# Mutational analysis of an antibody Fv designed against Cas2

The target was the CRISPR-associated endoribonuclease Cas2 from Deinococcus.

Target sequence: MTGRREVVVAFDTPSDRRRRRFTRLVSRYGVRVQRSVFLLSGSAAELRGVWAELERVVDPAVDLLLMTAVVPGAWWQAGAVRALDVPLVAAF

Starting Fv, with heavy (HC) and light (LC) chains each numbered sequentially: VH: QVQLVQSGAEVKKPGASVKVSCKASGYTFTDYIINWVRQATGQGLEWMGWMKLTSGSTGYAQKFQGRVTMTRNTSISTAYMELSSLRSEDTAVYYCAREPYGDDDDDEDGMDVWGQGTTVTVSS VL: QSVLTQPPSVSAAPGQKVTISCSGSSSNIGRHEVYWYQQLPGTAPKLLIYSDSNRPSGIPDRFSGSKSGTSATLGITGLQTGDEADYYCGTVELSSGYSFVFGGGTKLTVL

Folding the sequences together gives this model.
């Protein structure tokens, strides 16, 4: 039985293609918490595999990529209020 | 014209090494990852590994770790795959295939262009 | 034994349609995009479908791909004798680091 882990992944890239690939990958294992910052959950093996694919995609000359463990429930987050705004529909 | 042209067929004895070349033309070589895939006669496709052509970094399938080495020479747009300690079960057609990596106008993904294949025969 | 399971063969008459299945797991098809490759006799593989359902330029729309859960399907309508080939699904597998895995292949015969 492998324990579940949580990690934060953050990236910064000038490439639209690499940004799409990073986002697609990390979205399959977690949720966005900020622009280009994701909270992922998985087994140690799954998260090592995610890192392997992120590293395969990264251009180390121009991209920034971070993955770090977090203690579940032990981070602080503030900001944007959940909005129930529906896009304005103009009735004419 | 986009193409990958591979070196010619090889016949080797068990225990030898083989180095297959894959020369790219018609596109920017370093915008791509090169994959190597082999196929034994009458069998399916078997992925061997990748190389990022900008940096030369590699990842190998576990089955080939320790026996395969992938290199490139960017000045002549050529990728290489070397397989050592050959055995008869390494007899196969070896393909290189490019995979988009850098920014270009093309939205395609996957191994979109393949070399013609290089037959390697390992016999005593 | 392939990680991705395909039927060994399928057949149909010209003009008919056929589907080819590809069965995997949550660690591959369930999490990652599926690709399909066509290999005509004596030739290198050719990309037919990427990212589950997208066709590269030059692939006619009678080829289609779909995915549900841990399975993927290649559909071919309006079969032609020139479609007689081996078809392989493929996807990313991350259980032991990055790898790409192919199905065992399906031989399509057009009668």
């Amino acid at each position: 039985m492998t324990g579940r882990r949580e990690v934060v992944v953050a990236f910064d890239t000038p490439s639209d293609r690499r940004r799409r690939r990073f986002t697609r990958l990390v979205s399959r294992y977690g949720v966005r918490v900020q622009r280009s910052v994701f909270l992922l959950s998985g087994s140690a093996a799954e998260l090592r595999g995610v890192w392997a694919e992120l590293e395969r995609v990264v251009d180390p000359a121009v991209d920034l990529l971070l993955m770090t463990a977090v203690v579940p429930g032990a981070w602080w987050q503030a900001g944007a209020v959940r909005a129930l705004d529906v896009p304005l529909v103009a009735a004419f | 014209q986009v193409q990958l042209v591979q070196s010619g067929a090889e016949v080797k004895k068990p225990g030898a090494s083989v180095k297959v070349s894959c020369k790219a033309s018609g596109y920017t070589f370093t915008d791509y990852i090169i994959n190597w895939v082999r196929q034994a006669t009458g069998q399916g496709l078997e992925w061997m590994g990748w190389m990022k052509l900008t940096s030369g970094s590699t990842g190998y399938a576990q089955k080939f770790q320790g026996r395969v080495t992938m290199t490139r020479n960017t000045s002549i747009s050529t990728a290489y795959m070397e397989l050592s300690s050959l055995r008869s079960e390494d007899t196969a057609v070896y393909y290189c295939a490019r995979e988009p990596y850098g920014d270009d106008d093309d939205d395609e993904d996957g191994m979109d262009v393949w070399g013609q294949g290089t037959t390697v025969t390992v016999s005593s | 034994q392939s990680v991705l399971t395909q039927p060994p063969s399928v057949s149909a008459a010209p003009g008919q349609k056929v589907t080819i299945s590809c069965s995997g797991s949550s660690s591959n098809i369930g999490r990652h995009e599926v690709y399909w490759y066509q290999q005509l006799p004596g030739t290198a593989p050719k990309l037919l479908i990427y990212s589950d359902s997208n066709r590269p330029s030059g692939i006619p729309d009678r080829f289609s791909g779909s995915k549900s859960g841990t399975s993927a399907t290649l559909g071919i309508t309006g079969l032609q004798t020139g479609d007689e080939a081996d078809y392989y699904c493929g996807t990313v597998e991350l259980s032991s680091g990055y790898s790409f895995v192919f199905g065992g292949g399906t031989k399509l015969t057009v009668l």

None of these binders was made or assayed, and all structures and binding effects were computed predictions.

1. HC I33S and LC R31L were introduced together. HC Ile33 had rested against target Arg56, while LC Arg31 had hydrogen-bonded to target Arg28 and lain against Tyr29. Predicted affinity decreased sharply relative to the starting design. No reliable binding mode emerged, and the effects of the two mutations could not be separated.

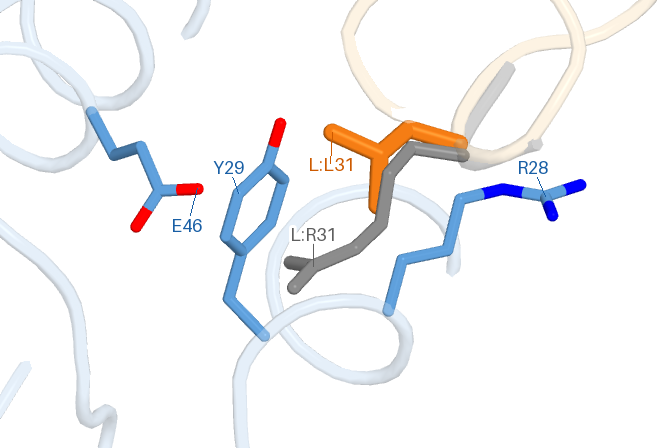
LC R31L, overlaid on the earlier design's pose, with the old side chain gray, the new one orange and target Arg28, Tyr29 and Glu46 blue. In every panel, a dashed line is a polar contact in that particular model; only those that persist from model to model count as bonds in the text.

2. HC Y101L and D103Y replaced two CDR-H3 residues: a tyrosine contacting target Arg18 and Val57 through Asp59, and an aspartate hydrogen-bonded to target Ser15, Asp16 and Arg17. The computed verdict for binding was essentially no change. The leucine backbone bonded to target Arg21, and the new tyrosine reached Arg17, Arg20, Arg21 and Arg24, perhaps offsetting the lost contacts. Neither mutation was kept.

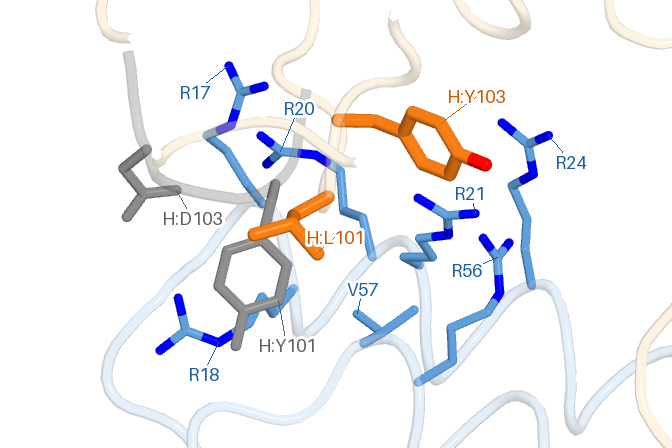
HC Y101L and D103Y with target Arg17, Arg18, Arg20, Arg21 and Arg24.

3. HC D109Y removed a CDR-H3 salt bridge to target Arg24. The swap left the Fv a weaker predicted binder than the starting design. The tyrosine lay against target Arg21, but HC Tyr101 lost contact with target Arg18 and its hydrogen bonds to Val57 and Val58. In this loop, the new packing apparently did not repay those losses.

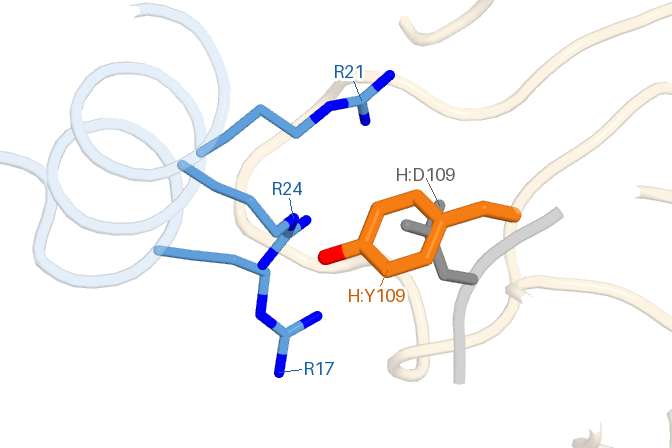
HC D109Y with target Arg17, Arg21 and Arg24.

4. HC K52S was paired with LC L94P. The CDR-H2 lysine had hydrogen-bonded to the target backbone at Glu55, Arg56 and Val58, and the CDR-L3 leucine had covered target Gly49 and Val50. The variant was predicted to engage far less strongly than the starting design and could not be placed reliably. Serine may have been too short to reach the backbone carbonyls, or proline may have distorted its loop.

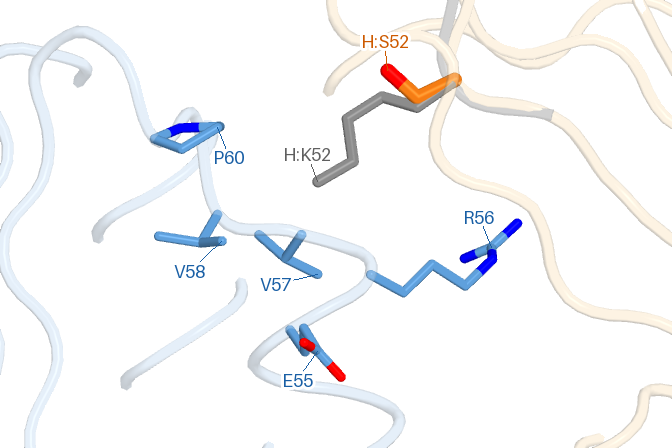
HC K52S, overlaid on the earlier pose, with target Glu55 through Val58 and Pro60.

5. LC H32W and S95M replaced a CDR-L1 histidine hydrogen-bonded to target Tyr29 and a CDR-L3 serine that grazed target Ala45. Set against the starting design, the variant was a weaker binder in the model. Tryptophan met target Leu25 and Glu53, while methionine found no lasting partner. Added bulk may have been a poor exchange for the hydrogen bond, although neither mutation was tried alone.

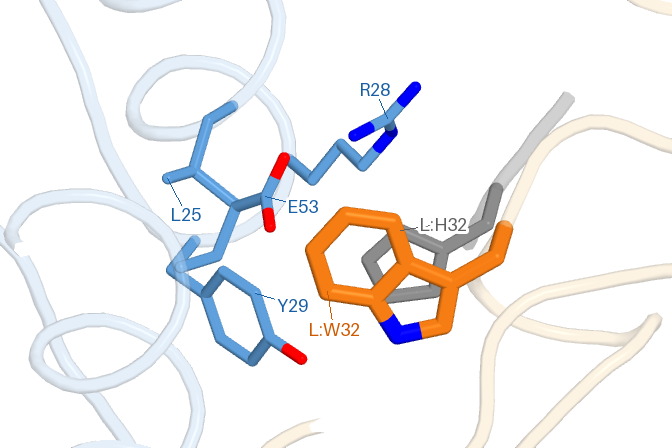
LC H32W with target Leu25, Arg28, Tyr29 and Glu53.

6. LC V92L lengthened a CDR-L3 residue that scarcely reached target Glu53. Predicted binding was about unchanged, and the starting design was retained. Leucine packed against that glutamate and LC Tyr98 gained a hydrogen bond to it, but HC Tyr101 and HC Asp103 lost contacts, possibly cancelling the gain.

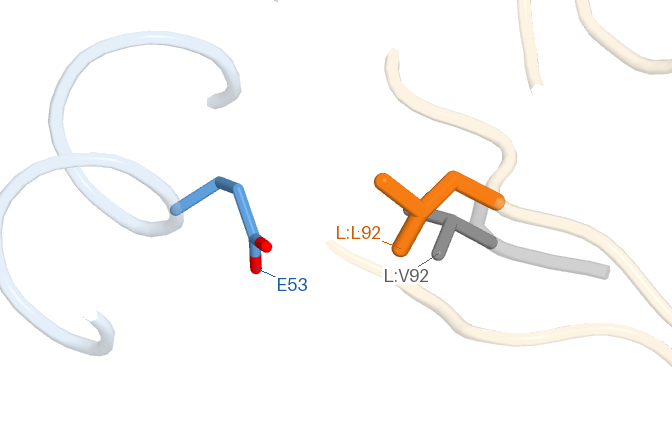
LC V92L with target Glu53.

7. HC E108P was combined with HC D109Y. The glutamate backbone had bonded to target Arg17, and the aspartate had paired with target Arg24. Predicted affinity increased relative to the starting design, and both mutations were carried forward. Proline kept the backbone bond, tyrosine lay against target Arg17 and Arg21, and the backbones of HC Asp104 and HC Asp107 gained bonds to target Arg17. Because D109Y alone had been unfavorable, proline probably helped by restricting the loop to a shape that suited the tyrosine.

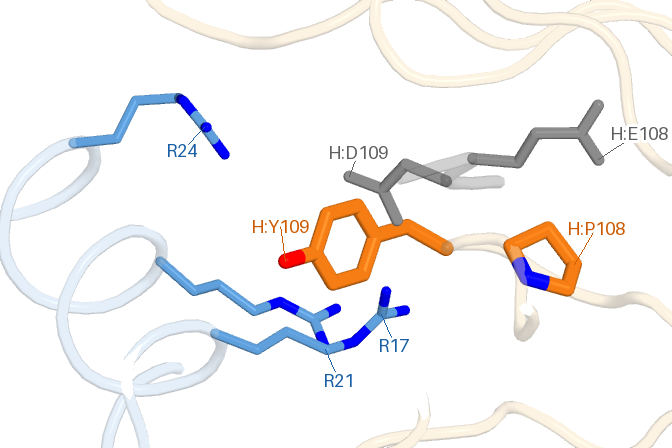
HC E108P and D109Y with target Arg17, Arg21 and Arg24.

8. LC V92L was introduced into this new background, where the valine had no stable target contact. The computed verdict for binding was an improvement, and the mutation was kept. Leucine again met target Glu53, and LC Tyr98 again bonded to that glutamate. The contrast with variant 6 suggested that the benefit depended on the altered CDR-H3.

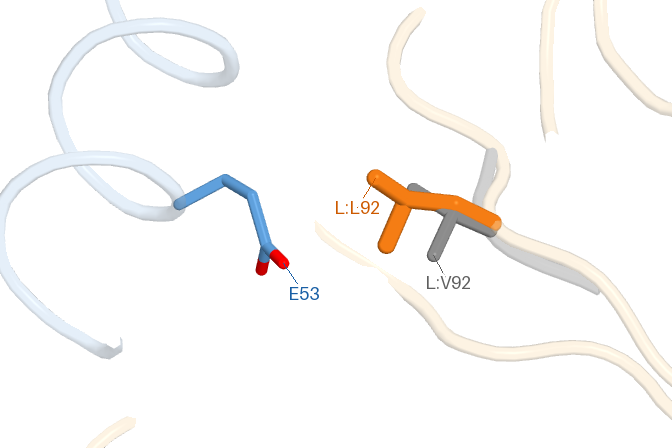
LC V92L beside target Glu53.

9. HC Y101F accompanied LC R31L. The tyrosine had rested on target Val57 and Val58, while the arginine had lain against target Tyr29 and formed a salt bridge with Glu46. The swaps left a far weaker predicted binder than the best design so far. No dependable complex was obtained, and suspicion fell on R31L, which variant 1 had shared.

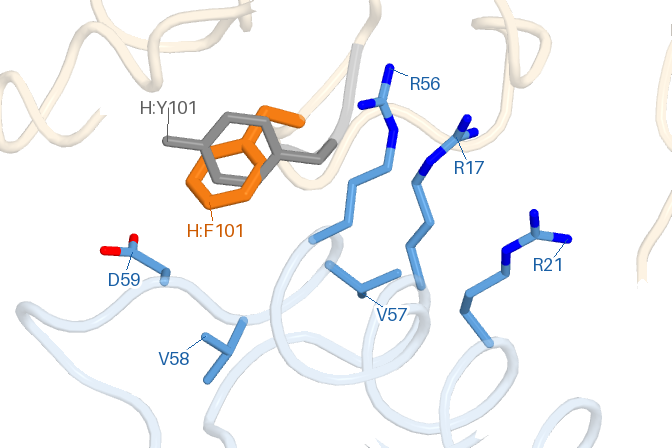
HC Y101F with target Arg17, Arg21 and Arg56 through Asp59.

10. LC R31L was made alone, replacing the CDR-L1 arginine that contacted target Tyr29 and Glu46. The variant was predicted to engage far less strongly than the best design so far. This single mutation sufficed to leave the binding mode unresolved, plausibly because leucine offered neither the reach nor the charged, hydrogen-bonding tip of arginine.

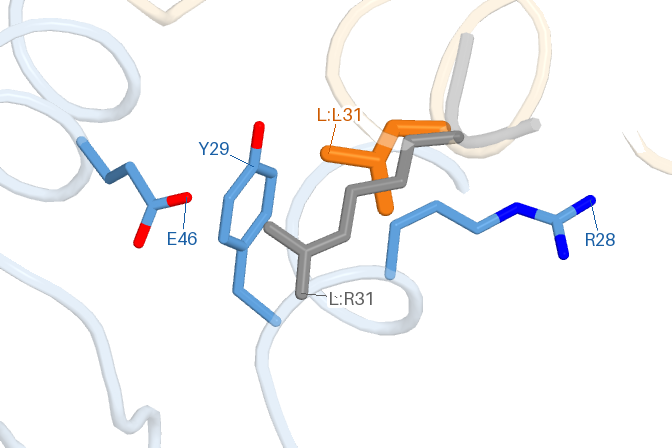
LC R31L, overlaid on the earlier pose, with target Arg28, Tyr29 and Glu46.

11. HC T54L and Y101F changed a CDR-H2 threonine touching target Pro60 and the tyrosine lying on target Val57 and Val58. Set against the best design so far, the variant was a much weaker predicted binder. Both new side chains only skimmed the target. A bulkier leucine or the missing hydroxyl may have loosened this patch, although variant 2 had tolerated losing the tyrosine in another context.

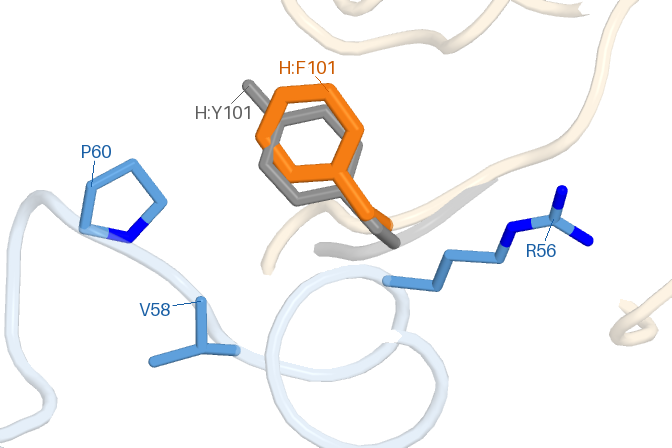
HC Y101F, with the earlier binder overlaid on the new pose, beside target Arg56, Val58 and Pro60.

12. HC S55T and D103K replaced a CDR-H2 serine without a steady partner and the aspartate hydrogen-bonded to target Ser15. Predicted binding improved, and both mutations were carried forward. Lysine formed a salt bridge with target Asp59, while threonine brushed target Pro60 and HC Lys52 settled against that proline. The new charge pair offered a plausible explanation, but neither mutation was isolated.

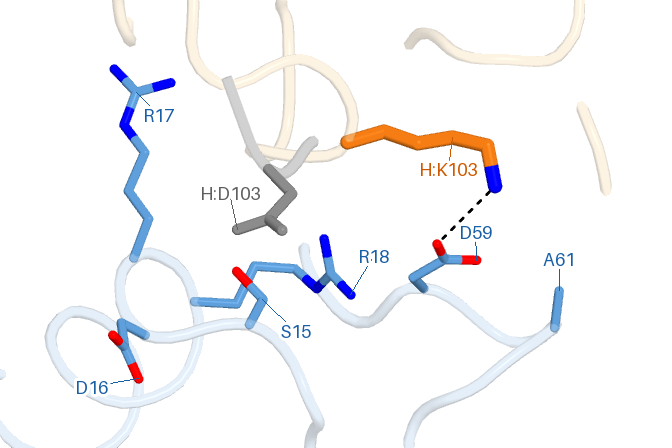
HC D103K with target Ser15 through Arg18, Asp59 and Ala61.

13. LC L92K placed a positive charge where leucine had packed against target Glu53. Predicted affinity fell steeply relative to the best design so far. Lysine formed a salt bridge with that glutamate but also approached target Arg21, and HC Lys103 lost its pairing with target Asp59. Repulsion and the disturbance elsewhere probably outweighed the new attraction.

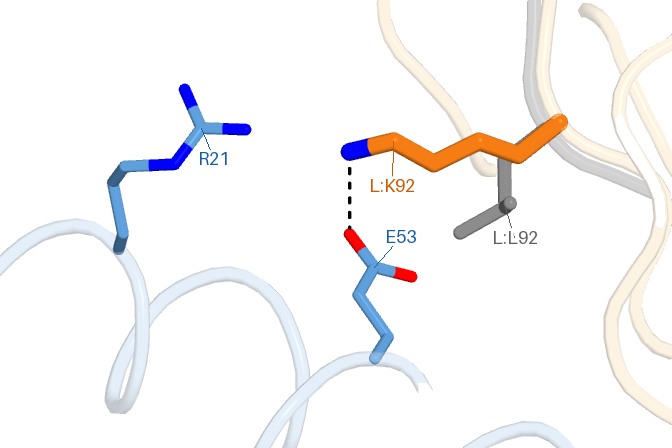
LC L92K with target Arg21 and Glu53.

14. HC I33L and Y109W altered the CDR-H1 isoleucine against target Arg56 and the tyrosine against target Arg17 and Arg21. The computed verdict for binding was little change, and neither was kept. Both replacements preserved those contacts, suggesting that these sites accepted related aliphatic and aromatic side chains, respectively.

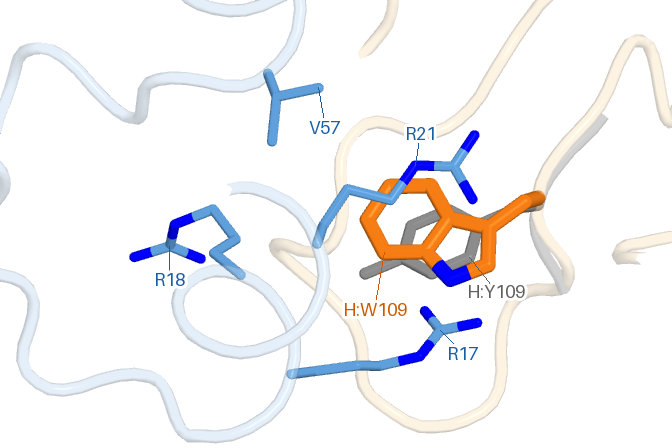
HC Y109W with target Arg17, Arg18, Arg21 and Val57.

15. HC K103N was paired with LC Y98M. The lysine had formed a salt bridge with target Asp59, and the CDR-L3 tyrosine had touched target Ala52 and hydrogen-bonded to Glu53 and Arg56. The swaps left a weaker predicted binder than the best design so far. Asparagine bonded to target Ser15, and methionine lay along the target helix without hydrogen bonds. Lost polar interactions at either site could have been responsible.

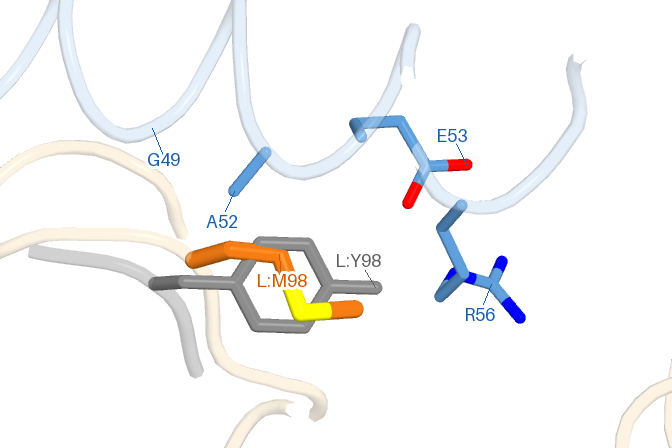
LC Y98M with target Gly49, Ala52, Glu53 and Arg56.

16. HC G102D and K103D replaced a glycine whose backbone bonded to target Arg18 and the lysine paired with target Asp59. The variant was predicted to engage far less strongly than the best design so far. HC Asp102 formed a salt bridge with target Arg18, but HC Asp103 only grazed target Arg17, and HC Tyr101 lost packing. Removing a flexible glycine and adding charge to an already acidic loop may have reshaped it.

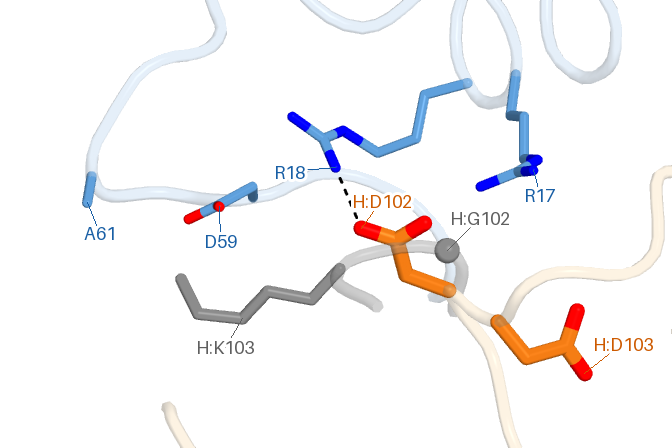
HC G102D and K103D with target Arg17, Arg18, Asp59 and Ala61.

17. LC R31K and G97N changed the arginine contacting target Arg28, Tyr29 and Glu46, and a CDR-L3 glycine just touching target Ala45. Predicted binding was roughly unchanged, and neither was retained. Lysine lost the salt bridge but kept the packing and bonded to the target Arg28 backbone; asparagine made no persistent contact. A long, basic side chain thus seemed more important than the salt bridge itself.

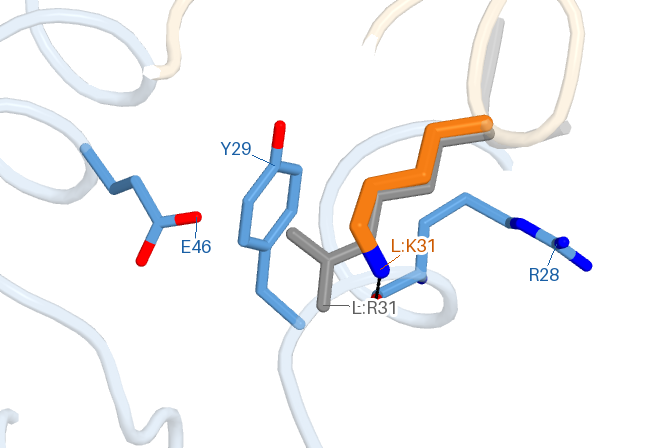
LC R31K with target Arg28, Tyr29 and Glu46.

18. LC R31L was made in the best design so far, where arginine lay against target Arg28 and Tyr29 and paired with Glu46. Predicted affinity decreased greatly. As in every variant containing this mutation, no trustworthy placement emerged, suggesting that a hydrophobic side chain could not do what arginine and lysine did.

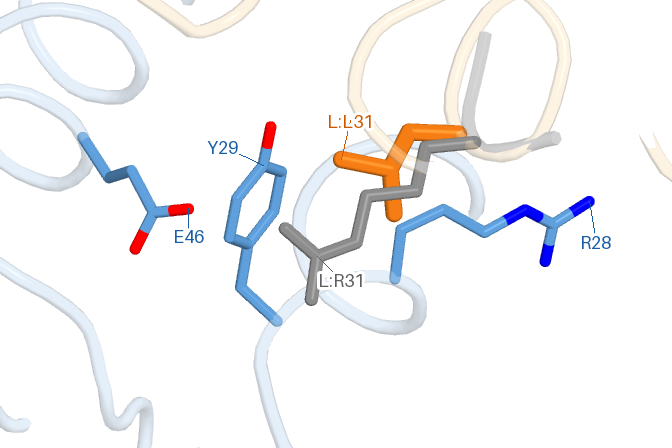
LC R31L, superimposed on the earlier pose, with target Arg28, Tyr29 and Glu46.

The best design overall was variant 12, carrying HC S55T, D103K, E108P and D109Y with LC V92L. It was predicted to bind far better than the starting design, and its interface was modelled with confidence.

Final sequence: VH: QVQLVQSGAEVKKPGASVKVSCKASGYTFTDYIINWVRQATGQGLEWMGWMKLTTGSTGYAQKFQGRVTMTRNTSISTAYMELSSLRSEDTAVYYCAREPYGKDDDDPYGMDVWGQGTTVTVSS VL: QSVLTQPPSVSAAPGQKVTISCSGSSSNIGRHEVYWYQQLPGTAPKLLIYSDSNRPSGIPDRFSGSKSGTSATLGITGLQTGDEADYYCGTLELSSGYSFVFGGGTKLTVL

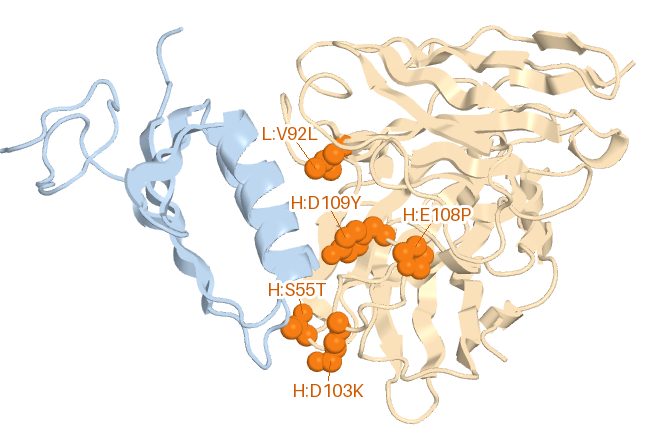
The final complex, with the target pale blue, the binder pale orange and side chains differing from the start as orange spheres.

Along the target's arginine-rich helix, the predictions favored an aromatic residue at HC position 109, against target Arg17 and Arg21, when proline preceded it. LC Glu33 and LC Asp52 supplied acidic partners for target Arg24. Near target Asp59 and Pro60, HC Lys103 was favored together with HC Thr55. On the light chain, the predictions favored a long, basic residue at position 31, against target Arg28 and Tyr29, and leucine at position 92, against target Glu53, once CDR-H3 had changed. They also supported keeping the hydrogen-bonding side chains of HC Lys52, LC His32 and LC Tyr98, although only paired mutations probed these.

The clearest changes to avoid were leucine at LC position 31, lysine at LC position 92 and paired aspartates at HC positions 102 and 103. The latter two changes each created a salt bridge yet greatly weakened predicted binding, suggesting that an added charge had to suit its neighbors as well as its partner.